# Shaping an antibody Fv against a phage head closure protein

The target is the phage head closure protein from Staphylococcus pettenkoferi: MAYHFNNRIEILDIIESDGPEAGMSYEKVVAKPWADIKTLKGSEYIQSDLEVNEEPIRFIIRYRKGITTQQTVRYDGKRYNIKSVANDNGRNHTLTLFATTSE

The starting antibody Fv is: VH: QVQLQQPGAELVQPGTSVRLSCKASGYTFTKHLMHWVKQRPGQGLEWIGEIIPLNGKTNYNEKFKTKATLTVDKSSSTAYMQLSSLTSEDSAVYYCTRDSNSSPAGGYWGQGTLVTVSA VL: DIQMTQSPASLSASVGETVTITCRASGNIQDDVAWYQQKQGKSPQLLVYNADELADGVPSRFSGSESGTQYSLKINSLQPEDFGSYYCQHYDPDSWTFGSGTKLELK

Predicted starting complex, target first:
């Protein structure tokens, strides 16, 4: 499968304060990989658990460790919540980040 | 302007401890990480560890885990590193450095503190 | 644990020359690489991050690149202020690893 990794994206971790009532957090950029970006077609996600007003997208990056569904992608000024991560049939060549935004 | 202020020098005795300070200004102290780096002449840069001021969490280079202790004082926007059981091998310049806005790399550096351990 | 093997250890060049400094990673680190300049008696300064992005205020004669596990810093048309030491760095989520450094000296 041929991909065009020609878009920079930002992978963000959320750093939270200690103590439950503090409520303070911030985003830390942990990587800026090159990505191929694909919108999902309706037939690919007909039965997805998308909430009302969520817009799905796929980010395809070269394989790297440490990508989780607890992270956020920032691209073109928008934030996308990573819903799942698919590893190229376990071959460690590429990752597909299935993400959504309501922005 | 981001500034990290460190004392210029410390002259200390072997077997003692020293606490180095790094006073931050020009940014929100709790929205960035602080790293510490050692540099001996001829050996280049060595990463000692990092601290997250927001929650006090630390990560250390295993080489320095028993030598260095990182802390912060959020109210004064100051990071600290304590070096224990000093020997001549601890004589070096020690830098504090803050992550950049666009990567985990060290975007802003203090001027460094020269620690000299001598009898 | 990733190691960064930096070469050369020292390099002599004249103003106006183009030089390249390299680092080789012991494993796959993607573009999690930075380059620093350190002038004698001064703090390091960030030049390049994410392997090929210039930090703010860095002249365009500096460029970073990667090929496989090899990372390069290229300095086109050296200026007098470019002499000093250069370090590569790998960063991962909870640690940093520096290369051993390259001293760039005026010929």
């Amino acid at each position: 499968m041929a991909y065009h990794f020609n878009n920079r994206i930002e992978i963000l971790d959320i750093i939270e304060s200690d103590g439950p009532e503090a409520g303070m957090s911030y985003e830390k950029v942990v990587a800026k990989p090159w990505a191929d970006i694909k919108t999902l077609k309706g037939s690919e996600y007909i039965q997805s658990d998308l909430e009302v007003n969520e817009e799905p997208i796929r980010f395809i990056i070269r394989y790297r460790k440490g990508i989780t569904t607890q992270q956020t992608v920032r691209y073109d000024g928008k934030r996308y919540n990573i819903k799942s991560v698919a590893n190229d049939n376990g071959r460690n060549h590429t990752l597909t980040l299935f993400a959504t935004t309501s922005e | 302007q981001v500034q990290l202020q460190q004392p210029g020098a410390e002259l200390v005795q072997p077997g003692t401890s020293v606490r180095l300070s790094c006073k931050a200004s020009g940014y929100t102290f709790t929205k960035h990480l602080m790293h510490w780096v050692k540099q001996r002449p001829g050996q280049g840069l060595e990463w000692i560890g990092e601290i997250i001021p927001l929650n006090g969490k630390t990560n250390y280079n295993e080489k320095f885990k028993t030598k260095a202790t990182l802390t912060v004082d959020k109210s004064s926007s100051t990071a600290y590193m304590q070096l224990s059981s000093l020997t001549s091998e601890d004589s070096a310049v020690y830098y504090c450095t803050r992550d950049s806005n666009s990567s985990p790399a060290g975007g802003y550096w203090g001027q460094g503190t020269l620690v000299t351990v001598s009898a | 644990d990733i190691q960064m093997t930096q070469s050369p250890a020292s390099l002599s060049a004249s103003v106006g020359e183009t030089v390249t400094i390299t680092c080789r990673a012991s494993g796959n680190i993607q573009d999690d690489v930075a380059w620093y300049q350190q002038k004698q008696g001064k703090s390091p300064q960030l030049l390049v991050y994410n392997a090929d992005e210039l930090a703010d205020g860095v002249p365009s004669r500096f460029s970073g690149s990667e090929s496989g596990t090899q990372y390069s810093l290229k300095i086109n048309s050296l200026q007098p202020e470019d002499f000093g030491s250069y370090y590569c760095q790998h960063y991962d989520p909870d640690s940093w690893t520096f290369g051993s450094g390259t001293k760039l000296e005026l010929k």

Residues are numbered sequentially along each chain, not by an antibody scheme. All structures and binding effects here are predictions, and none has been measured.

The site spans strands and loops. The heavy chain lies against target I15 to D18, M24, Y26, K28 and V30, while acidic light-chain residues face target R8, K32, R62 and R64. Each variant is built on the best design so far, the incumbent, and its substitutions carry forward only if it is predicted to bind better.

## The first and second CDRs and their neighbours

The first variant combines heavy-chain K31Y and S102M with light-chain E53W. In a word, its predicted binding is worse, and by a wide margin. In the incumbent, heavy-chain K31 rests on target Y26, heavy-chain S102 grazes target V29 and K32, and light-chain E53 forms salt bridges with target R8 and K32. Trading those bridges for bulk may be costly, but the variant has no reliable pose to inspect.

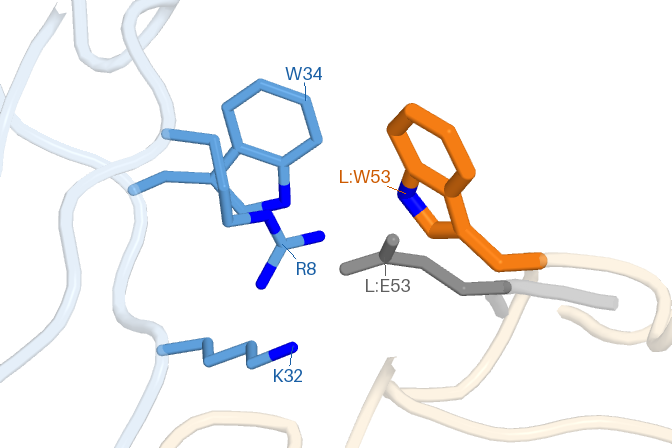
Light-chain E53W is shown near target R8, K32 and W34, with the old side chain gray, the new one orange and target residues blue. Each close-up shows one of several predicted models, with close polar atoms joined by dashes; some don't hold up in repeat predictions, and the text doesn't count them.

For heavy-chain L33V, predicted affinity rises, and the variant becomes the incumbent. Both side chains at this CDR-H1 position lie against target K28. The shorter, branched valine may fit more comfortably, although the contacts do not explain the gain.

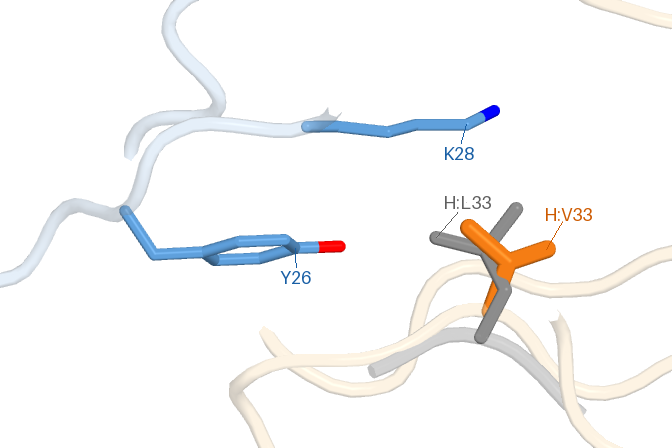
Heavy-chain L33V is shown beside target Y26 and K28.

Heavy-chain L54A with light-chain N50S and A51L appears to improve modelled binding, and all three are kept. In CDR-H2, alanine gives up leucine's contacts with target I15, E16, M24 and Y26, retains S17 and gains a backbone-to-backbone hydrogen bond with D18. Heavy-chain framework K74 also pairs with target D18.

In CDR-L2, serine preserves asparagine's backbone hydrogen bond to target R8 and its contact with K32, while position 51 still has no steady partner. Light-chain D31 loses its bridge to target R8. No single substitution can take the credit.

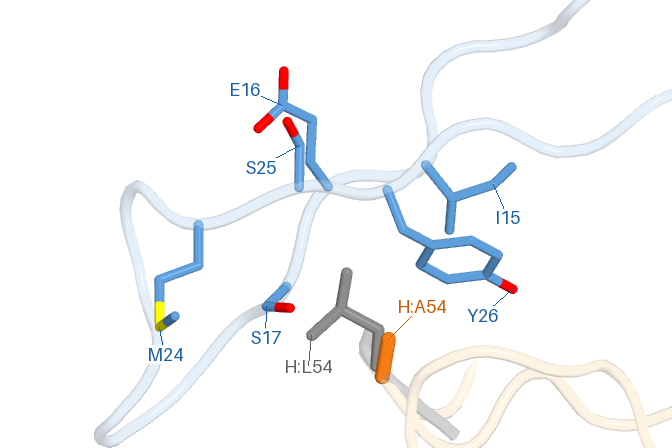
Heavy-chain L54A is shown with target I15, E16, S17, M24 and Y26.

## The heavy-chain loops along the target's strands

The variant with heavy-chain D99E and P104W plus light-chain Q30P and Y91D shows far poorer predicted binding. In the incumbent, heavy-chain D99 skims target K28, and heavy-chain P104 sits on target V30, which light-chain Y91 brushes. Light-chain Q30 hydrogen-bonds to target R62 and the Y63 backbone, using an amide that proline lacks. No dependable pose emerges, so the cause remains open.

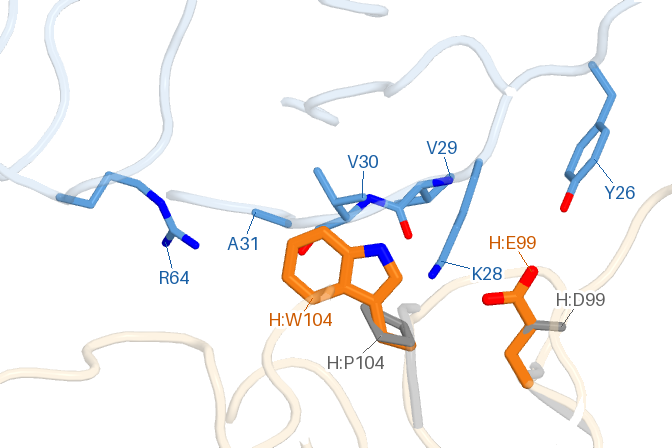
Heavy-chain P104W and D99E are laid onto the earlier design's pose near target K28, V29 and V30.

The computed verdict on heavy-chain D99L alone is much worse. Like aspartate, leucine at this CDR-H3 position only grazes target K28, and heavy-chain K74 even gains a hydrogen bond to the target D18 backbone. The contacts do not account for the loss; perhaps aspartate supports the loop's shape.

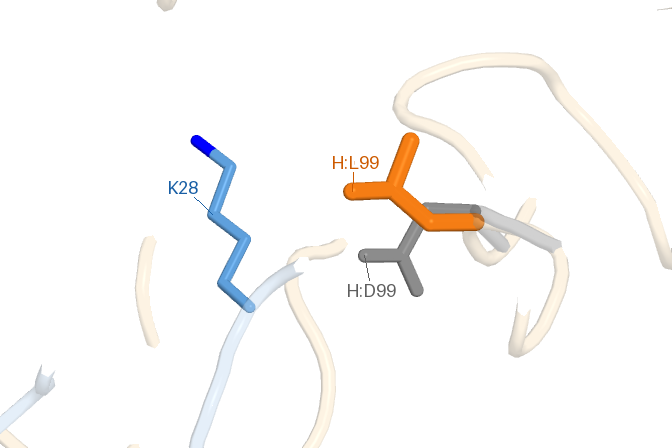
Heavy-chain D99L is shown beside target K28.

For the heavy-chain reversion A54L, predicted affinity stays about level, so alanine remains. Leucine spreads across target I15 to S17 and M24 to Y26, but the backbone bond to target D18 disappears, as does that residue's bridge with heavy-chain K74. The two arrangements seem to balance, suggesting that the earlier gain owes something to light-chain N50S, A51L or both.

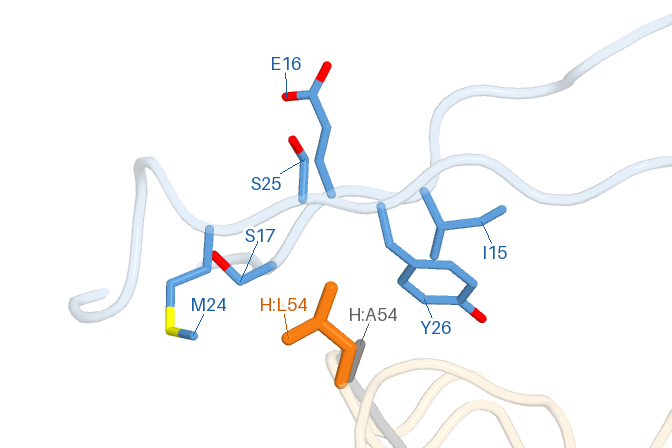
Heavy-chain A54L is shown with target I15 to S17 and M24 to Y26.

Heavy-chain A54K and P104Y with light-chain D52I and E53Q appear to impair modelled binding severely. The Fv adopts a different pose, in which heavy-chain K54 has no steady partner and heavy-chain Y104 meets target Y63 and K65 instead of V30. The two CDR-L2 positions exchange salt bridges to target R8 and K32 for contacts with V29 and V30. Removing both acids may release an anchor.

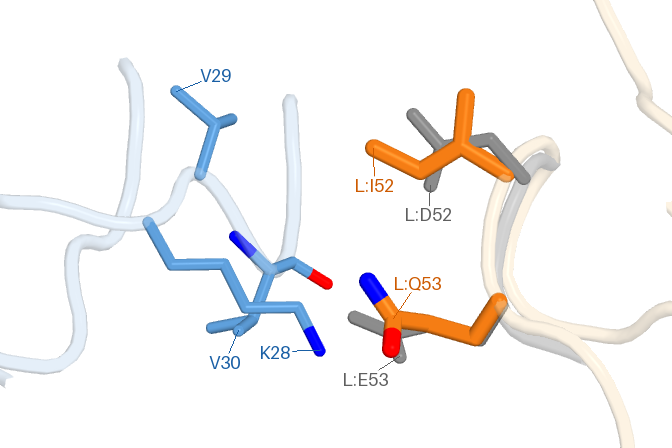
Light-chain E53Q and D52I are shown near target K28, V29 and V30, with the old binder laid onto the new pose.

The variant carrying heavy-chain D99E and P104A with light-chain Y49W shows much poorer predicted binding. The longer glutamate reaches target K28 to form a salt bridge, and the framework tryptophan settles against target K32. However, alanine loses proline's contact with target V30, light-chain S50 lets go of target R8 and K32, and light-chain E53 loses its K32 bridge. The new contacts apparently do not repay these losses.

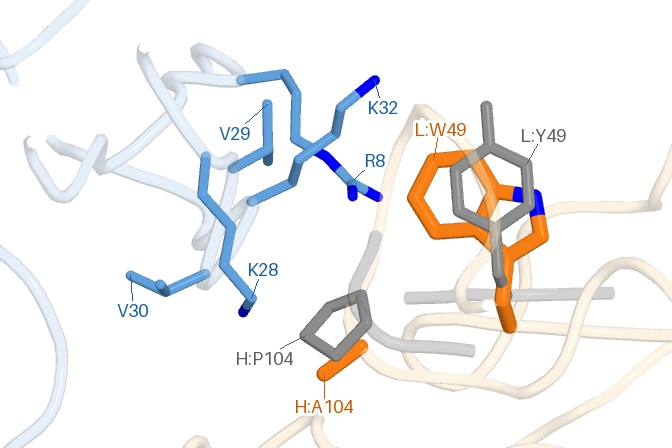
Heavy-chain P104A and light-chain Y49W are shown with target R8, K28, V30 and K32.

For heavy-chain S102D and P104A with light-chain E53D, the prediction is, in short, far worse. Heavy-chain position 102 stays peripheral, and the shorter light-chain acid keeps its bridges to target R8 and K32. Likelier causes are the lost packing of proline against target V30 and a broken bridge between light-chain D31 and target R62.

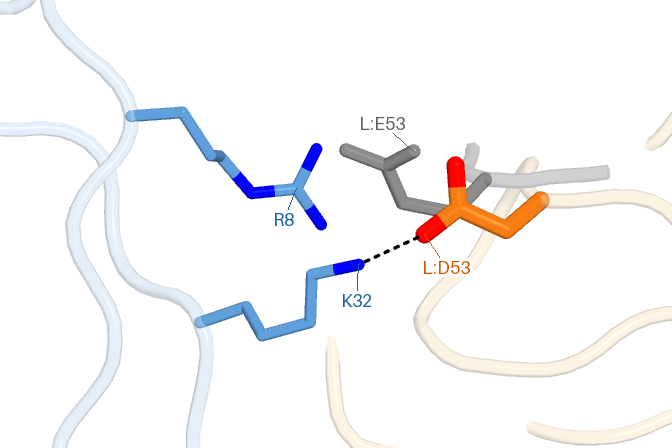
Light-chain E53D is shown with target R8 and K32.

## The light chain and the basic patch

With heavy-chain S103L and P104E plus light-chain D31T and Y91R, predicted affinity falls. In CDR-H3, position 103 still just brushes target V29, and glutamate only skims the surface where proline rested. The CDR-L3 arginine gains packing and a hydrogen bond at target V30. In CDR-L1, threonine trades the salt bridge with target R62 for a bond to the K32 backbone, and light-chain Q30 also loses its bond to that arginine.

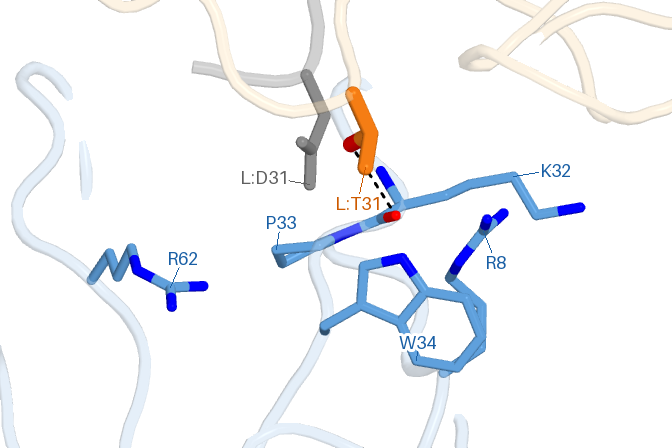
Light-chain D31T is shown near target K32, P33, W34 and R62.

Light-chain D52E appears to have little effect on modelled binding and is not kept. Glutamate preserves the bridge to target R8 and adds a hydrogen bond to target W34, while light-chain D31 regains its R8 bridge. Extra contacts need not raise predicted affinity.

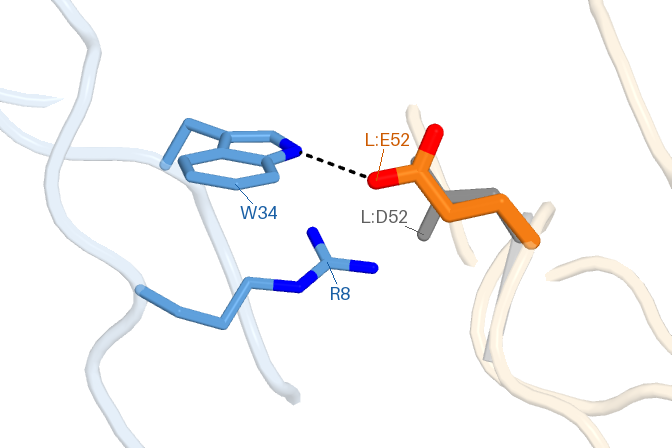
Light-chain D52E is shown beside target R8 and W34.

The light-chain D31F variant shows poorer predicted binding. The ring lies against target P33 and W34, but the bridge to target R62 is gone, and light-chain Q30 loses its bond to the target Y63 backbone. An acid seems to suit this arginine-rich region better than an aromatic ring does.

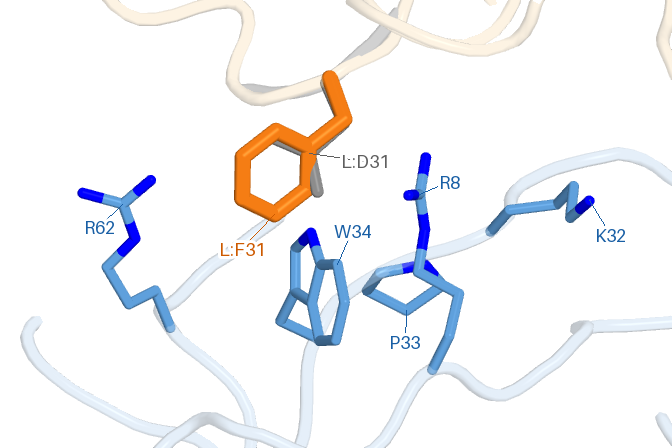
Light-chain D31F is shown with target P33, W34 and R62.

Light-chain D31A, D32L and P93R together can be summed up as far worse in prediction. They remove the CDR-L1 acids that pair with target R62 and R64, and put a positive charge where CDR-L3 grazes target K28. A poor charge match is plausible, though there is no trustworthy pose to confirm it.

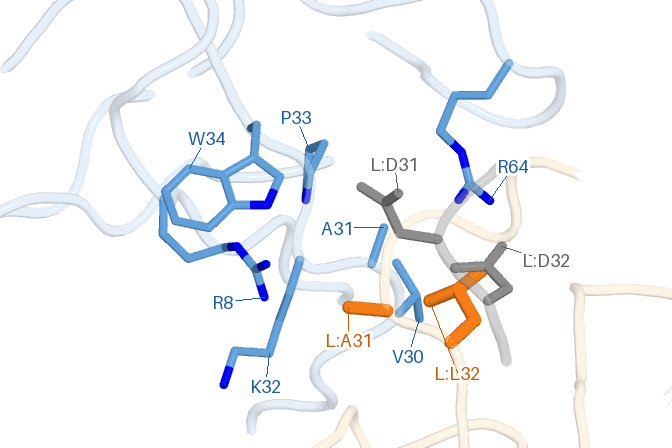
Light-chain D31A and D32L are shown near target A31, K32 and R64.

For light-chain D52T, expected affinity stays about level, and the incumbent stands. Threonine gives up the salt bridge and hardly reaches target R8, but light-chain D31 picks up that arginine, which may compensate.

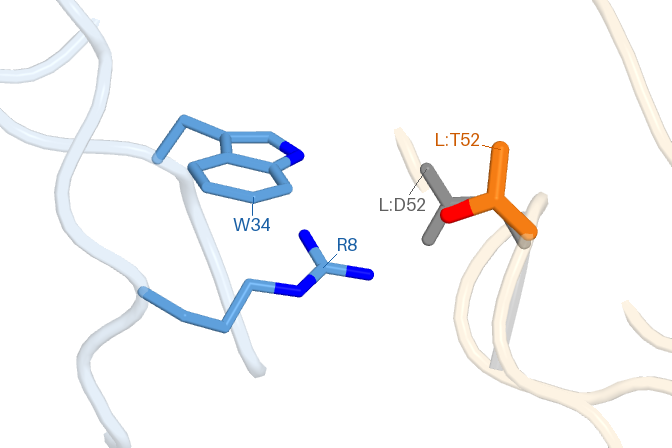
Light-chain D52T is shown beside target R8 and W34.

Heavy-chain I52V with light-chain D31E, D32L and V33F appears to improve modelled binding, and this variant becomes the incumbent. Light-chain E31 bridges to target R64 instead of R62, lies against target K32 and bonds to its backbone. Light-chain L32 gives up aspartate's R64 bridge to cover target A31, and light-chain Q30 switches its hydrogen bond from target R62 to R64. Heavy-chain position 52 still grazes target I15 and Y26, and light-chain position 33 still makes no steady contact.

Light-chain D32L thus occurs in both a predicted loss and a predicted gain. Leucine may be acceptable when a neighbouring acid takes over target R64, although no variant isolates that effect.

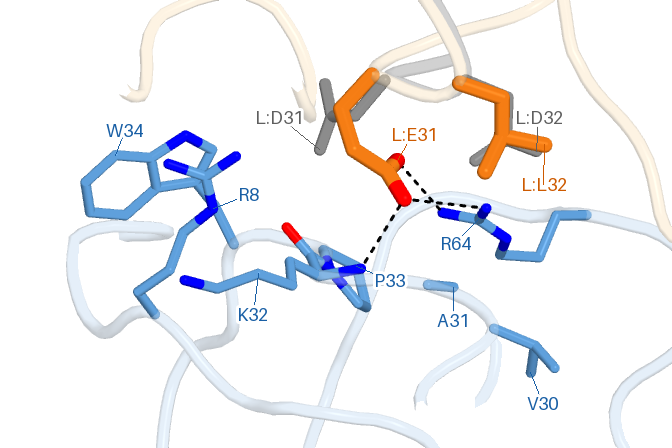
Light-chain D31E and D32L are shown near target A31, K32 and R64.

## Contacts across both chains

The variant with heavy-chain D99Y and S103L plus light-chain S50Y shows poorer predicted binding. The heavy-chain tyrosine engages target Y26, K28 and the V29 backbone, while the leucine finds no steady partner. The light-chain tyrosine bonds to target E10 in place of R8 and leans on V29 and K32. The pose shifts, and heavy-chain A54 loses target S17 and D18, so the large rings may gain contacts at CDR-H2's expense.

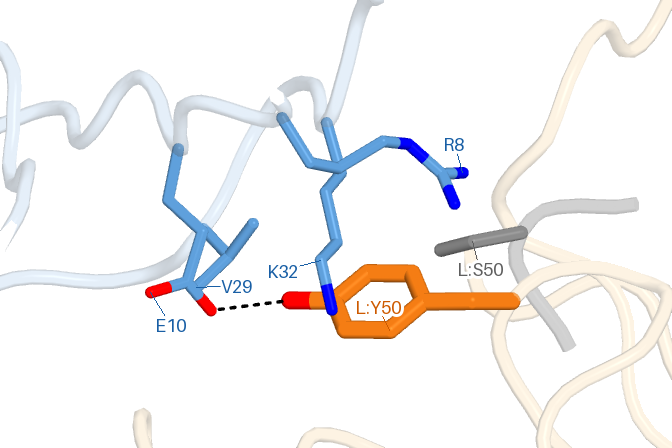
Light-chain S50Y is shown with target R8, E10, V29 and K32.

For heavy-chain K31G and A54S with light-chain Y49D and D52N, the computed verdict is far worse. In the incumbent, the heavy-chain pair contacts target Y26, S17 and D18, while the light-chain pair brushes target K32 and bridges to R8. Glycine removes a packing side chain and asparagine removes a charge, but without a credible pose the blame cannot be assigned.

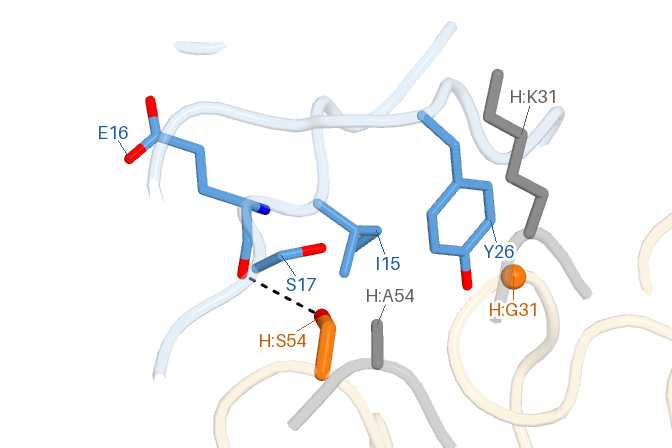
Heavy-chain A54S and K31G are shown with target I15, E16, S17 and Y26.

## The interface as a whole

The best design carries heavy-chain L33V, I52V and L54A with light-chain D31E, D32L, V33F, N50S and A51L. Its interface is modelled with confidence, and it is predicted to bind far better than the start.

Its sequence is: VH: QVQLQQPGAELVQPGTSVRLSCKASGYTFTKHVMHWVKQRPGQGLEWIGEIVPANGKTNYNEKFKTKATLTVDKSSSTAYMQLSSLTSEDSAVYYCTRDSNSSPAGGYWGQGTLVTVSA VL: DIQMTQSPASLSASVGETVTITCRASGNIQELFAWYQQKQGKSPQLLVYSLDELADGVPSRFSGSESGTQYSLKINSLQPEDFGSYYCQHYDPDSWTFGSGTKLELK

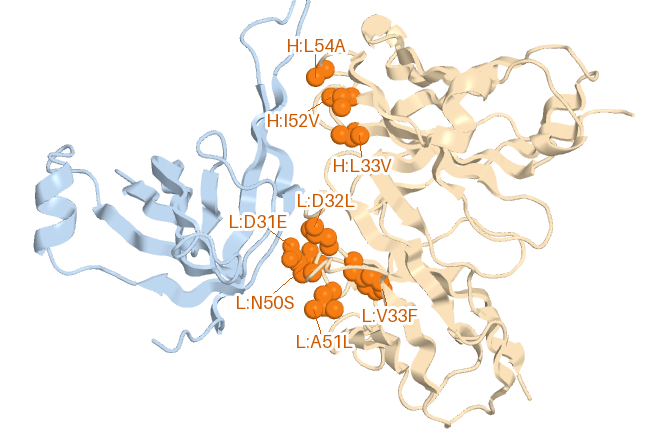
The final complex is shown with the target pale blue, the binder pale orange and side chains that differ from the start as orange spheres.

The predictions favour an acidic light chain against the target's basic patch. Light-chain E31 pairs with target R64, supported by the amide of light-chain Q30, while light-chain L32 covers target A31. Light-chain E53 bridges target R8 and K32 beside a small residue at light-chain position 50. Light-chain D52 also meets target R8, but tolerates glutamate or threonine, at least with aspartate at light-chain position 31.

On the heavy chain, they favour compact packing: V33 against target K28, P104 against target V30 and the aliphatic stem of K31 against target Y26. Heavy-chain position 54 accepts alanine or leucine, heavy-chain N55 bonds to the target E16 backbone, and heavy-chain K74 supplies a positive charge for target D18 and E21.

The predictions argue against stripping acids from the light-chain loops without a replacement, and against adding aromatic bulk that displaces existing polar contacts. They also favour leaving heavy-chain D99 and P104 alone. Every variant that changes either is predicted to bind worse, although only the aspartate is tested by itself.